A nanobody against blasticidin-S deaminase

This site on blasticidin-S deaminase from Alphaproteobacteria asks a binder to handle two kinds of surface at once: a helix with small side chains between charged ones, and neighbouring strands and loops that mix hydrophobic groups with exposed backbone. Nothing here is measured in the lab; structures and outcomes alike are computed.

Target: MSPDDAALIEAATATLARHYRPLWHTIAAAIRGRDGRIWTGLHLGATVGRLSICAEAVALGRAILEGDGAIDTMVAVRHPKPDEAERTPAVVSPCGACREMILDFDPTAHVIVPSADGSGLRRVPATLLLPVPYRR

Starting nanobody: EVQLVESGGGVVQPGGSLRLSCAASGSISSFLLMAWYRQAPGKQRELVALILSSGSIDSADSVKGRFTISRVNAKDTVYLQMNSLRPEDTALYYCYMIRLRGSNLPAYWGQGTLVTVSS

Modelled complex:
């Protein structure tokens, strides 16, 4: 794992540590732009579930408004819900909606995701995560 | 498997200082994030200060300018220097650390050390 990727995971982890709130803020994301600057985002929970906003989208909004809008690398960290058996936070893959969003904004983006067996992390092209995206 | 032991708590007058220590049973250079939390009676546990493996630090607004987190990797110890203490700083203070293991971020807590600020 590169030092830059470690710094990105640290940024997401720190954001989650500072802001975790059961039900409302359970995932943090971090984006490294092509200029090396890091932008963080926080999951926004909602009473109406389909109105919840992914942490990745919040981070991307910041990267566009304040940075170069590029997604060199993205990562997300999730804290388990209070009623889950697992108590350990983890790096998670983006959901399908976020995979569409990532490719819409940066087709060269990379994402740090768990390996299939959970033993480590991989930095992969976003196109690997969504090889046949939705088209109009 | 990693154990964290806090020390340095006690009773101090307003305006006084204390230094908390958190000794880890293993190398702290392997952790992504090290932090201090506190919990006052009847309140939720809250983050006080954190230090990242990169050396970057942050602290809660309520303690900025008064509390400083630091670490000495050679001693596997994290510190919280608390200055200009106020009665509202009275709490049980916990050491907290997170490491990366595979895709997981296991977290470790100390037992806590009590700080009482009263005249």
């Amino acid at each position: 794992m590169s030092p830059d990727d470690a710094a990105l995971i640290e940024a997401a982890t720190a954001t989650l540590a500072r802001h975790y709130r059961p039900l409302w803020h359970t995932i943090a994301a971090a984006i490294r732009g092509r200029d090396g600057r890091i932008w963080t985002g926080l999951h926004l929970g909602a009473t109406v579930g389909r109105l919840s906003i992914c942490a990745e989208a919040v981070a991307l909004g910041r990267a566009i408004l304040e940075g170069d809008g590029a997604i060199d690398t993205m990562v997300a960290v999730r804290h388990p819900k209070p009623d889950e058996a697992e108590r350990t936070p983890a790096v998670v893959s983006p959901c399908g909606a976020c995979r569409e969003m990532i490719l819409d904004f940066d087709p060269t983006a990379h994402v740090i995701v768990p390996s299939a067996d959970g033993s480590g992390l991989r930095r992969v092209p976003a196109t690997l995560l969504l090889p046949v995206p939705y088209r109009r | 498997e990693v154990q964290l032991v806090e020390s340095g708590g006690g009773v101090v007058q307003p305006g006084g200082s204390l230094r908390l220590s958190c000794a880890a049973s293993g190398s702290i250079s392997s952790f992504l994030l090290m932090a201090w939390y506190r919990q006052a009676p009847g309140k939720q546990r809250e983050l006080v200060a954190l230090i990242l493996s990169s050396g970057s630090i942050d602290s809660a607004d309520s303690v900025k300018g008064r509390f400083t987190i630091s670490r000495v990797n050679a001693k596997d110890t994290v510190y919280l220097q608390m200055n200009s203490l106020r009665p509202e700083d009275t709490a049980l203070y916990y050491c907290y650390m997170i490491r990366l293991r595979g895709s997981n971020l296991p977290a470790y807590w100390g037992q806590g050390t009590l700080v009482t600020v009263s005249s």

Numbering runs sequentially along each chain, without an antibody scheme. On the helix, binder L32, L33, L52 and I98 cover target E10, T13 and A14. Binder S53 hydrogen-bonds to target E10, and framework Y37 to the backbone of target A17. Target R18 lies against binder L47 and L50 and forms a salt bridge with binder D58. CDR3 reaches across the strands and loops. Every edit is to the binder, and each variant is built on the reference, the best design so far.

Next to the reference, the S53H, D58A, L105A variant is predicted to bind much worse. It replaces the partners of target E10 and R18 and truncates a leucine resting on target V77, P89 and A90. No reliable pose emerges, and any of these edits could be responsible.

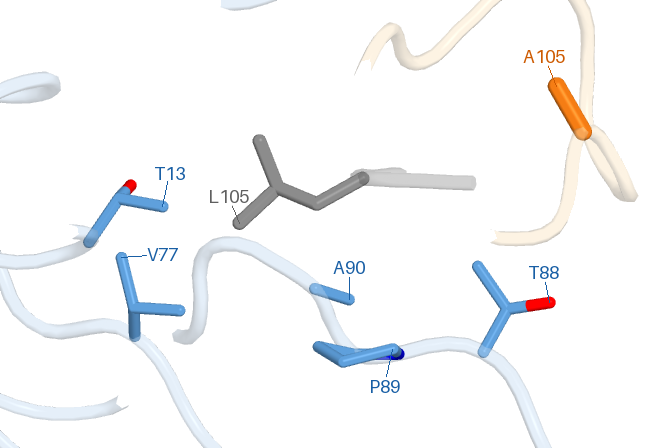
L105A overlaid on the reference pose, with the old side chain gray, the new orange, and target residues including V77, P89 and A90 blue. Dashes in these pictures mark polar contacts in a single prediction; a bond that most other predictions lack is treated as absent in the text.

Modelling L105I suggests much poorer binding. Isoleucine keeps leucine's packing partners and its backbone hydrogen bond to target P89, and even adds target T13. The contacts do not explain the loss, though branching next to the backbone may fit awkwardly here.

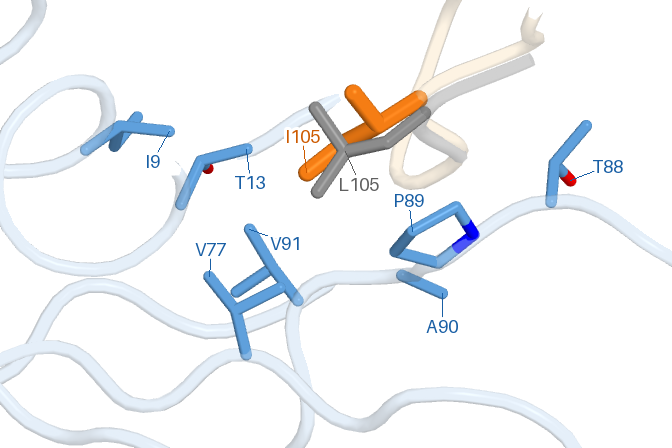
L105I among target T13, V77, P89 and A90.

After L33G, D58E and S103G, the binder is expected to hold much more loosely. Its placement is uncertain. Glycine removes the side chain covering target T13 and A14, another glycine may slacken CDR3 beside target V91, and glutamate lengthens the partner of target R18, so there are several possible causes.

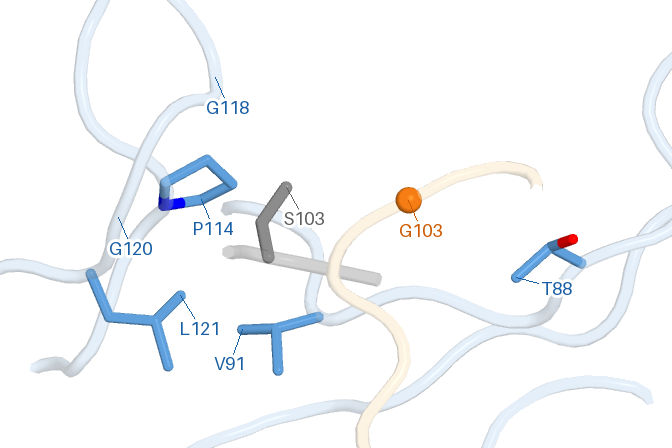
S103G overlaid on the reference pose, near target V91 and P114.

Against the reference, the L32Y, S53V variant is computed to bind far worse. Both original residues meet target E10. Tyrosine adds bulk there and valine removes a hydroxyl, but without a dependable pose neither can be singled out.

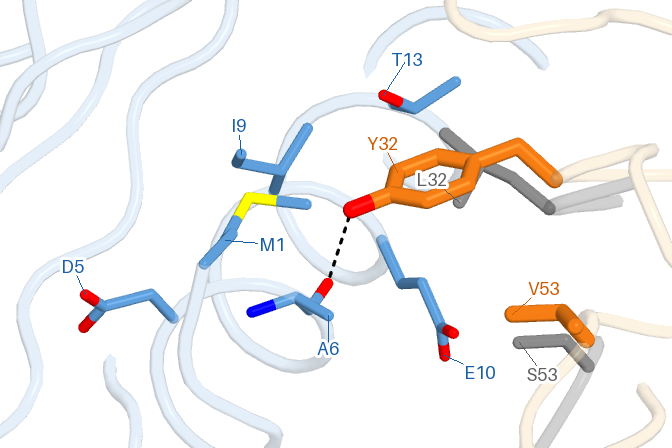
L32Y and S53V beside target I9, E10 and T13.

The prediction for L105V points to much weaker binding. The pose becomes uncertain, but valine is shorter than leucine and branched like isoleucine, so the patch around target V77 and P89 plausibly prefers leucine's particular shape.

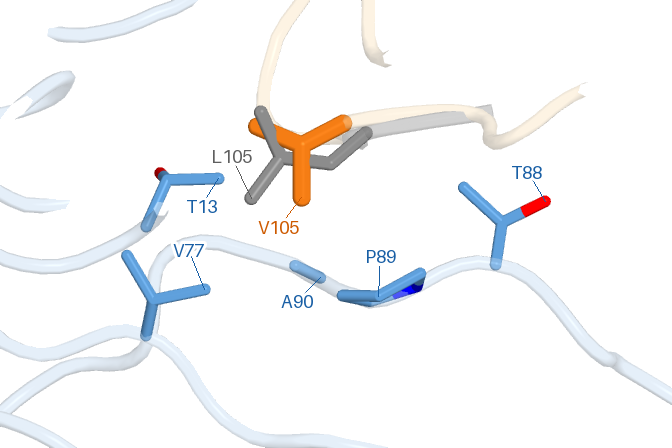
L105V near target V77, P89 and A90.

With L100V, the predicted grip is much looser. Leucine lies against target M1 and L121, whereas valine only grazes them. The shorter side chain probably lacks the reach to bury this hydrophobic surface.

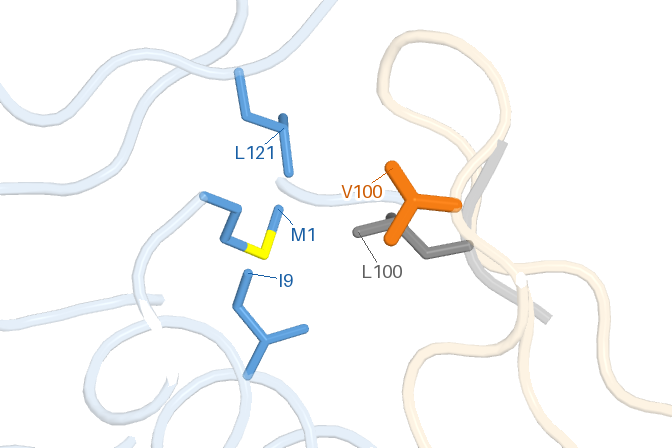
L100V with target M1, I9 and L121.

Compared with the reference, the L33Y variant is modelled as binding far worse. Leucine sits on target T13 and A14, small residues that allow a close approach to the helix. An aromatic ring may not fit there, although no trustworthy pose is available to confirm it.

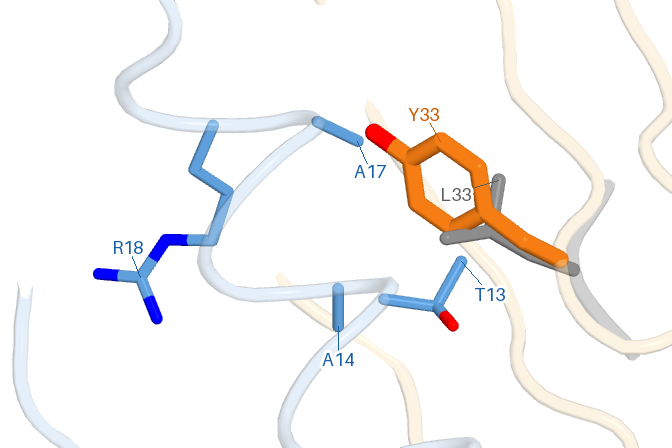
L33Y overlaid on the reference pose, by target T13, A14 and A17.

Modelling F31Y, S103T and N104G suggests poorer binding. Binder residue 103 trades its backbone hydrogen bond to target V91 and its packing against P114 for contact with target G118 and G120. Binder residues 104 and 106 leave target T88, and binder L100 leaves target L121. Position 31 stays out of steady contact. CDR3 seems to have shifted, which a new backbone hydrogen bond between binder S53 and target E10 apparently cannot offset.

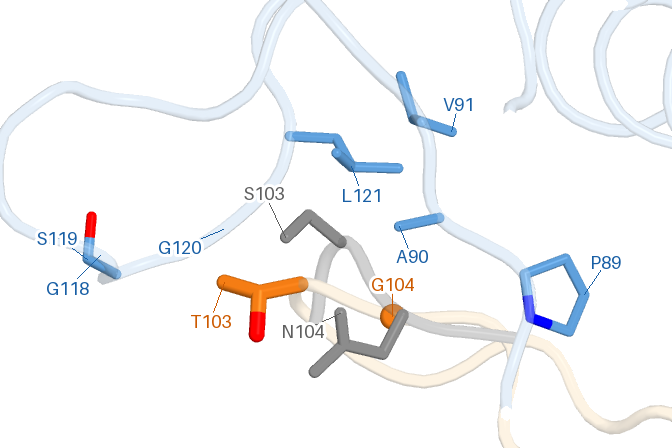
S103T and N104G near target V91, G118 and G120.

After L32I and S103A, the binder is expected to bind more tightly. Binder residue 32 moves from target E10 to T13, whose methyl group may suit a hydrocarbon neighbour. Alanine keeps serine's backbone bond to target V91 and offers target P114 a less polar partner. Either edit could account for the gain, and both enter the reference.

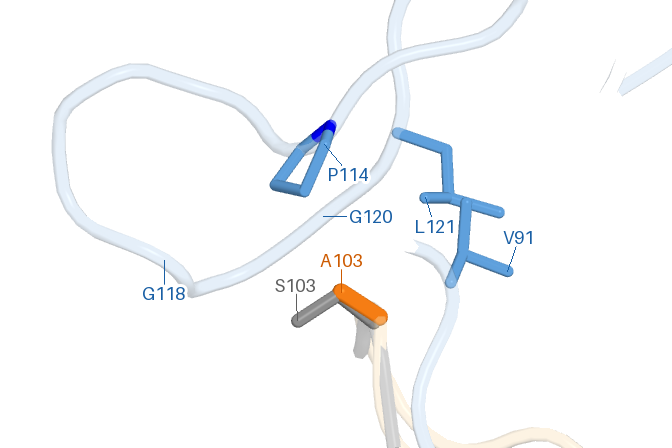
S103A beside target V91 and P114.

Next to this new reference, the D58P, G102D, L105I variant is predicted to bind much worse. It has no settled pose. Proline removes the charge facing target R18, aspartate replaces a glycine that skims target S119, G120 and L121, and L105I is already costly alone.

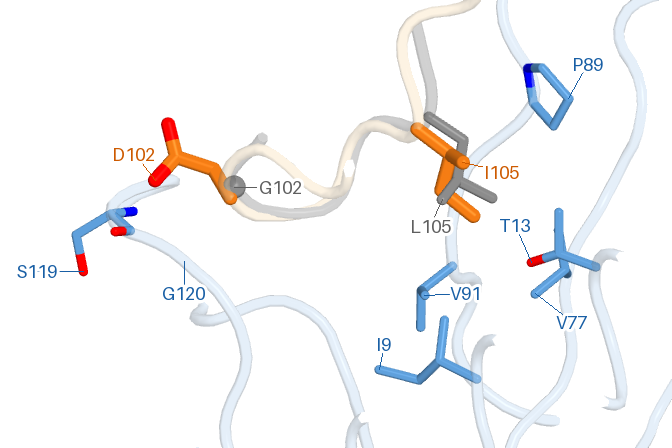
L105I and G102D with target V77, P89, S119 and G120.

The calculation for L33Y, L105S and P106Q indicates far poorer binding. Alongside the unfavorable tyrosine, polar side chains replace nonpolar ones that meet target V77, T88, P89 and A90. Lost packing is a reasonable guess, but the binder cannot be placed reliably.

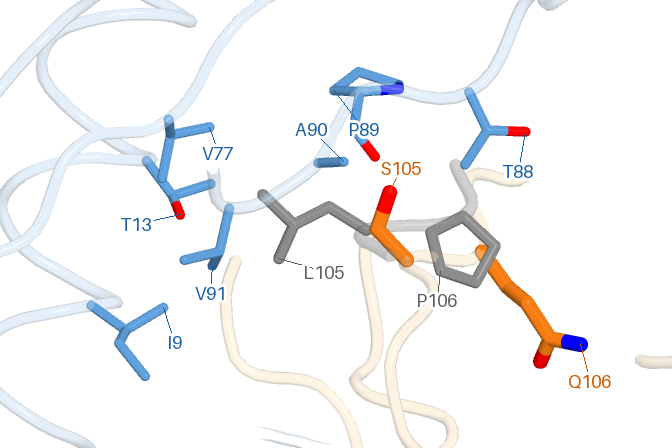
L105S and P106Q overlaid on the reference pose, near target V77, T88 and P89.

With I32V, S54G and A103R, binding is expected to loosen. Valine returns from target T13 to E10, while binder residue 54 still only brushes E10. Arginine preserves alanine's contacts with target V91 and P114, but binder L50 loses target R18 and binder N104 loses target T88. The cost may be spread across these small rearrangements.

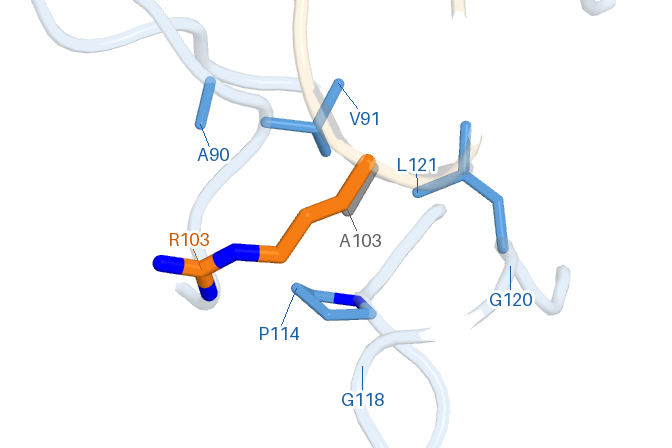
A103R among target V91, P114 and L121.

Relative to the reference, the G102E, N104E, P106L variant is computed to bind worse. Binder E102 gains a backbone hydrogen bond to target L121, but E104 lets go of target T88 and L106 scarcely reaches it. Binder Y37, I98 and L100 lose target A17, T13 and L121 respectively. New packing against target A6, T88 and P89 apparently does not compensate.

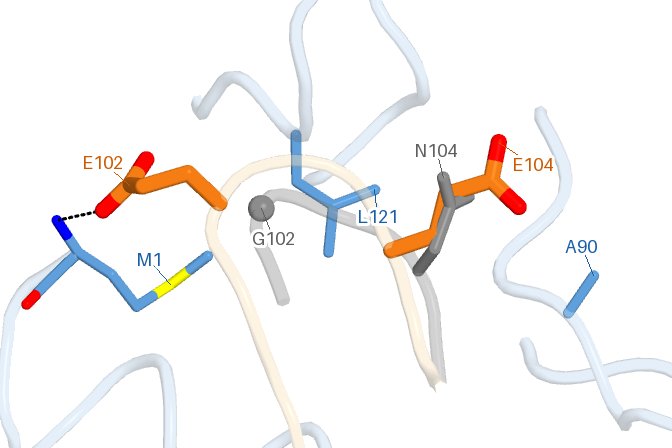
G102E and N104E near target M1, A90 and L121, with the reference binder overlaid on the variant's pose.

Modelling A107E suggests better binding. Alanine makes no lasting contact, whereas glutamate hydrogen-bonds to target H79 and rests against target P89. Its length probably supplies the packing while delivering a carboxylate to the histidine. This edit earns its gain alone and joins the reference.

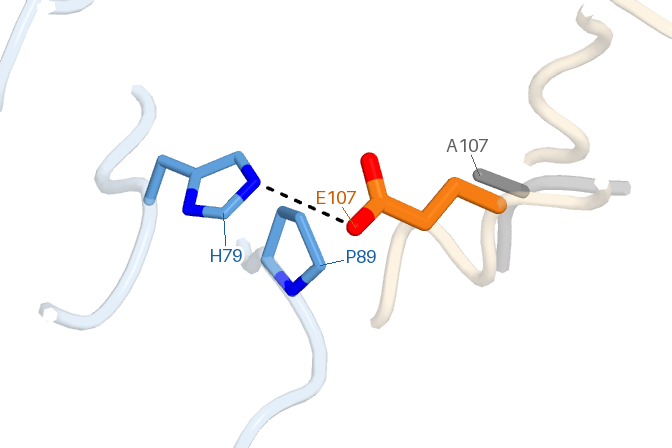
A107E with target H79 and P89.

After L33S and D58W, the binder is predicted to hold far more loosely. Serine gives up leucine's contact with target T13 and A14. Tryptophan still lies against target R18 but cannot form the salt bridge, and binder E107 loses its bond to target H79. Each loss may contribute.

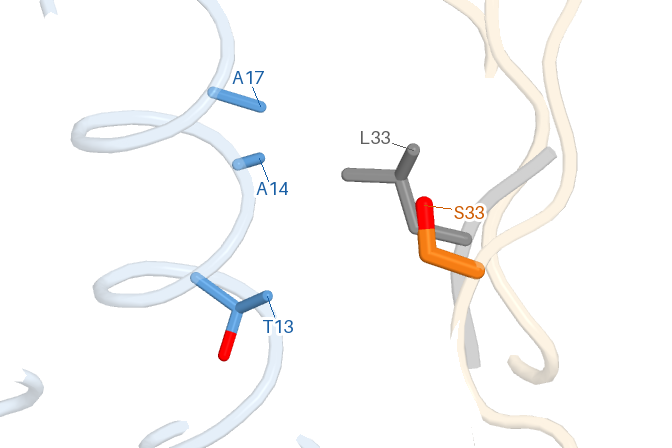
L33S near target T13, A14 and A17.

Set beside the reference, the S53T, I98V, L105R variant is modelled as binding much worse. No convincing pose is found. A charge on the hydrophobic patch at target V77 and P89 is a likely cause, though the partners of target E10 and T13 also change.

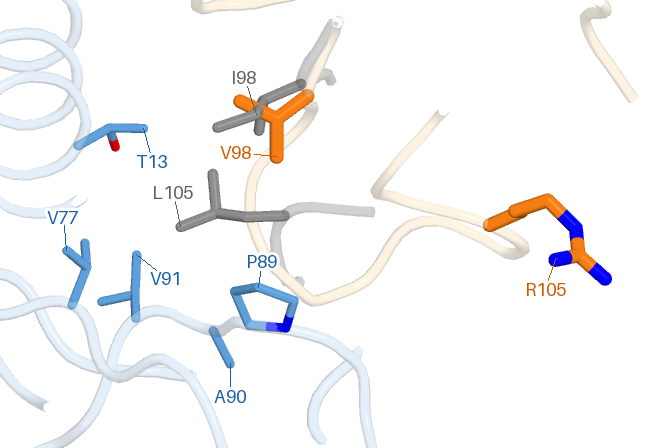
L105R and I98V overlaid on the reference pose, by target T13, V77 and P89.

The prediction for S30G, F31L and N104P suggests essentially unchanged binding. Binder positions 30 and 31 make no steady contact before or after. Residue 104 moves from target T88 to S119, which also gains a backbone bond to binder A103, and binder L100 exchanges target L121 for A6 and I9. The trades seem to balance, and these edits are not kept.

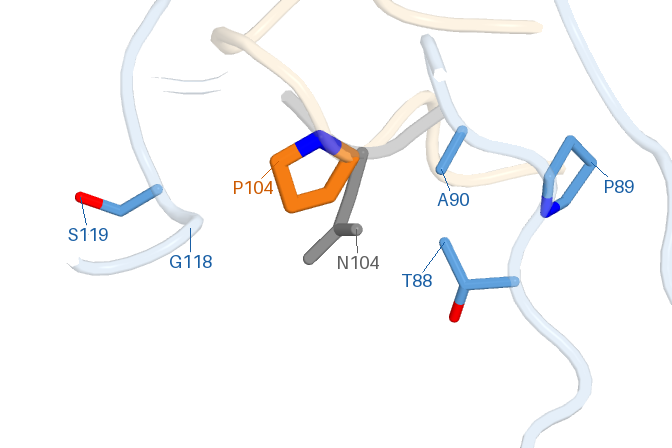
N104P near target T88 and S119.

With S53K, S56G and N104K, the binder is expected to bind more tightly. Binder K104 keeps asparagine's contact with target T88 and adds a salt bridge to target E86. Binder K53 gives up serine's hydrogen bond to target E10, binder L52 leaves target A14, and position 56 remains out of steady contact. The salt bridge is an attractive explanation, but no variant isolates it. All three edits are carried forward.

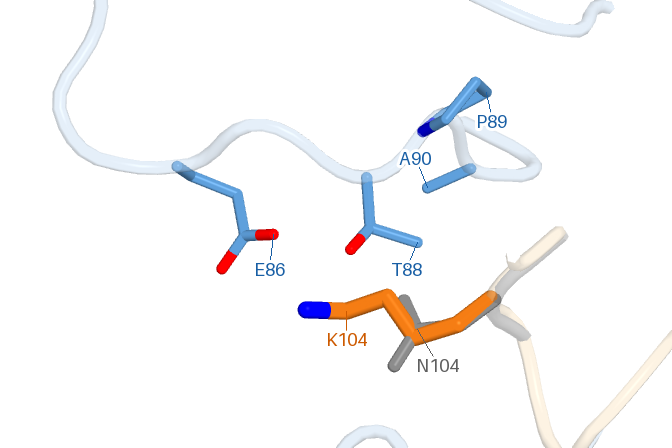
N104K with target E86 and T88.

This last variant is the best design overall, carrying L32I, S53K, S56G, S103A, N104K and A107E. It is predicted to bind far better than the starting nanobody, through a confidently modelled interface in which binder S54 now hydrogen-bonds to target E10.

Final nanobody: EVQLVESGGGVVQPGGSLRLSCAASGSISSFILMAWYRQAPGKQRELVALILKSGGIDSADSVKGRFTISRVNAKDTVYLQMNSLRPEDTALYYCYMIRLRGAKLPEYWGQGTLVTVSS

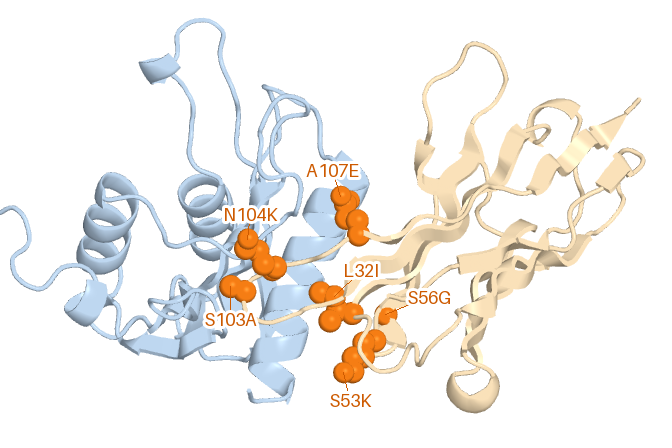
The final complex, with the target pale blue, the binder pale orange, and side chains that differ from the start as orange spheres.

The predictions favor a binder with closely fitted aliphatic side chains at its centre: L105 on target V77, P89 and A90, L100 reaching target M1 and L121, and L33 on target T13 and A14. They also favor keeping the backbone hydrogen bonds from binder 103 and 105 to target V91 and P89, with alanine at 103 and isoleucine at 32 supported as a pair.

Around that centre, they favor complementary polar groups. Glutamate at 107, facing target H79, has the cleanest evidence. Lysine at 104 for target E86 and aspartate at 58 for target R18 are supported only by combined edits. The changes to avoid are shortening L100, putting tyrosine at 33, and replacing L105, even with something as similar as isoleucine.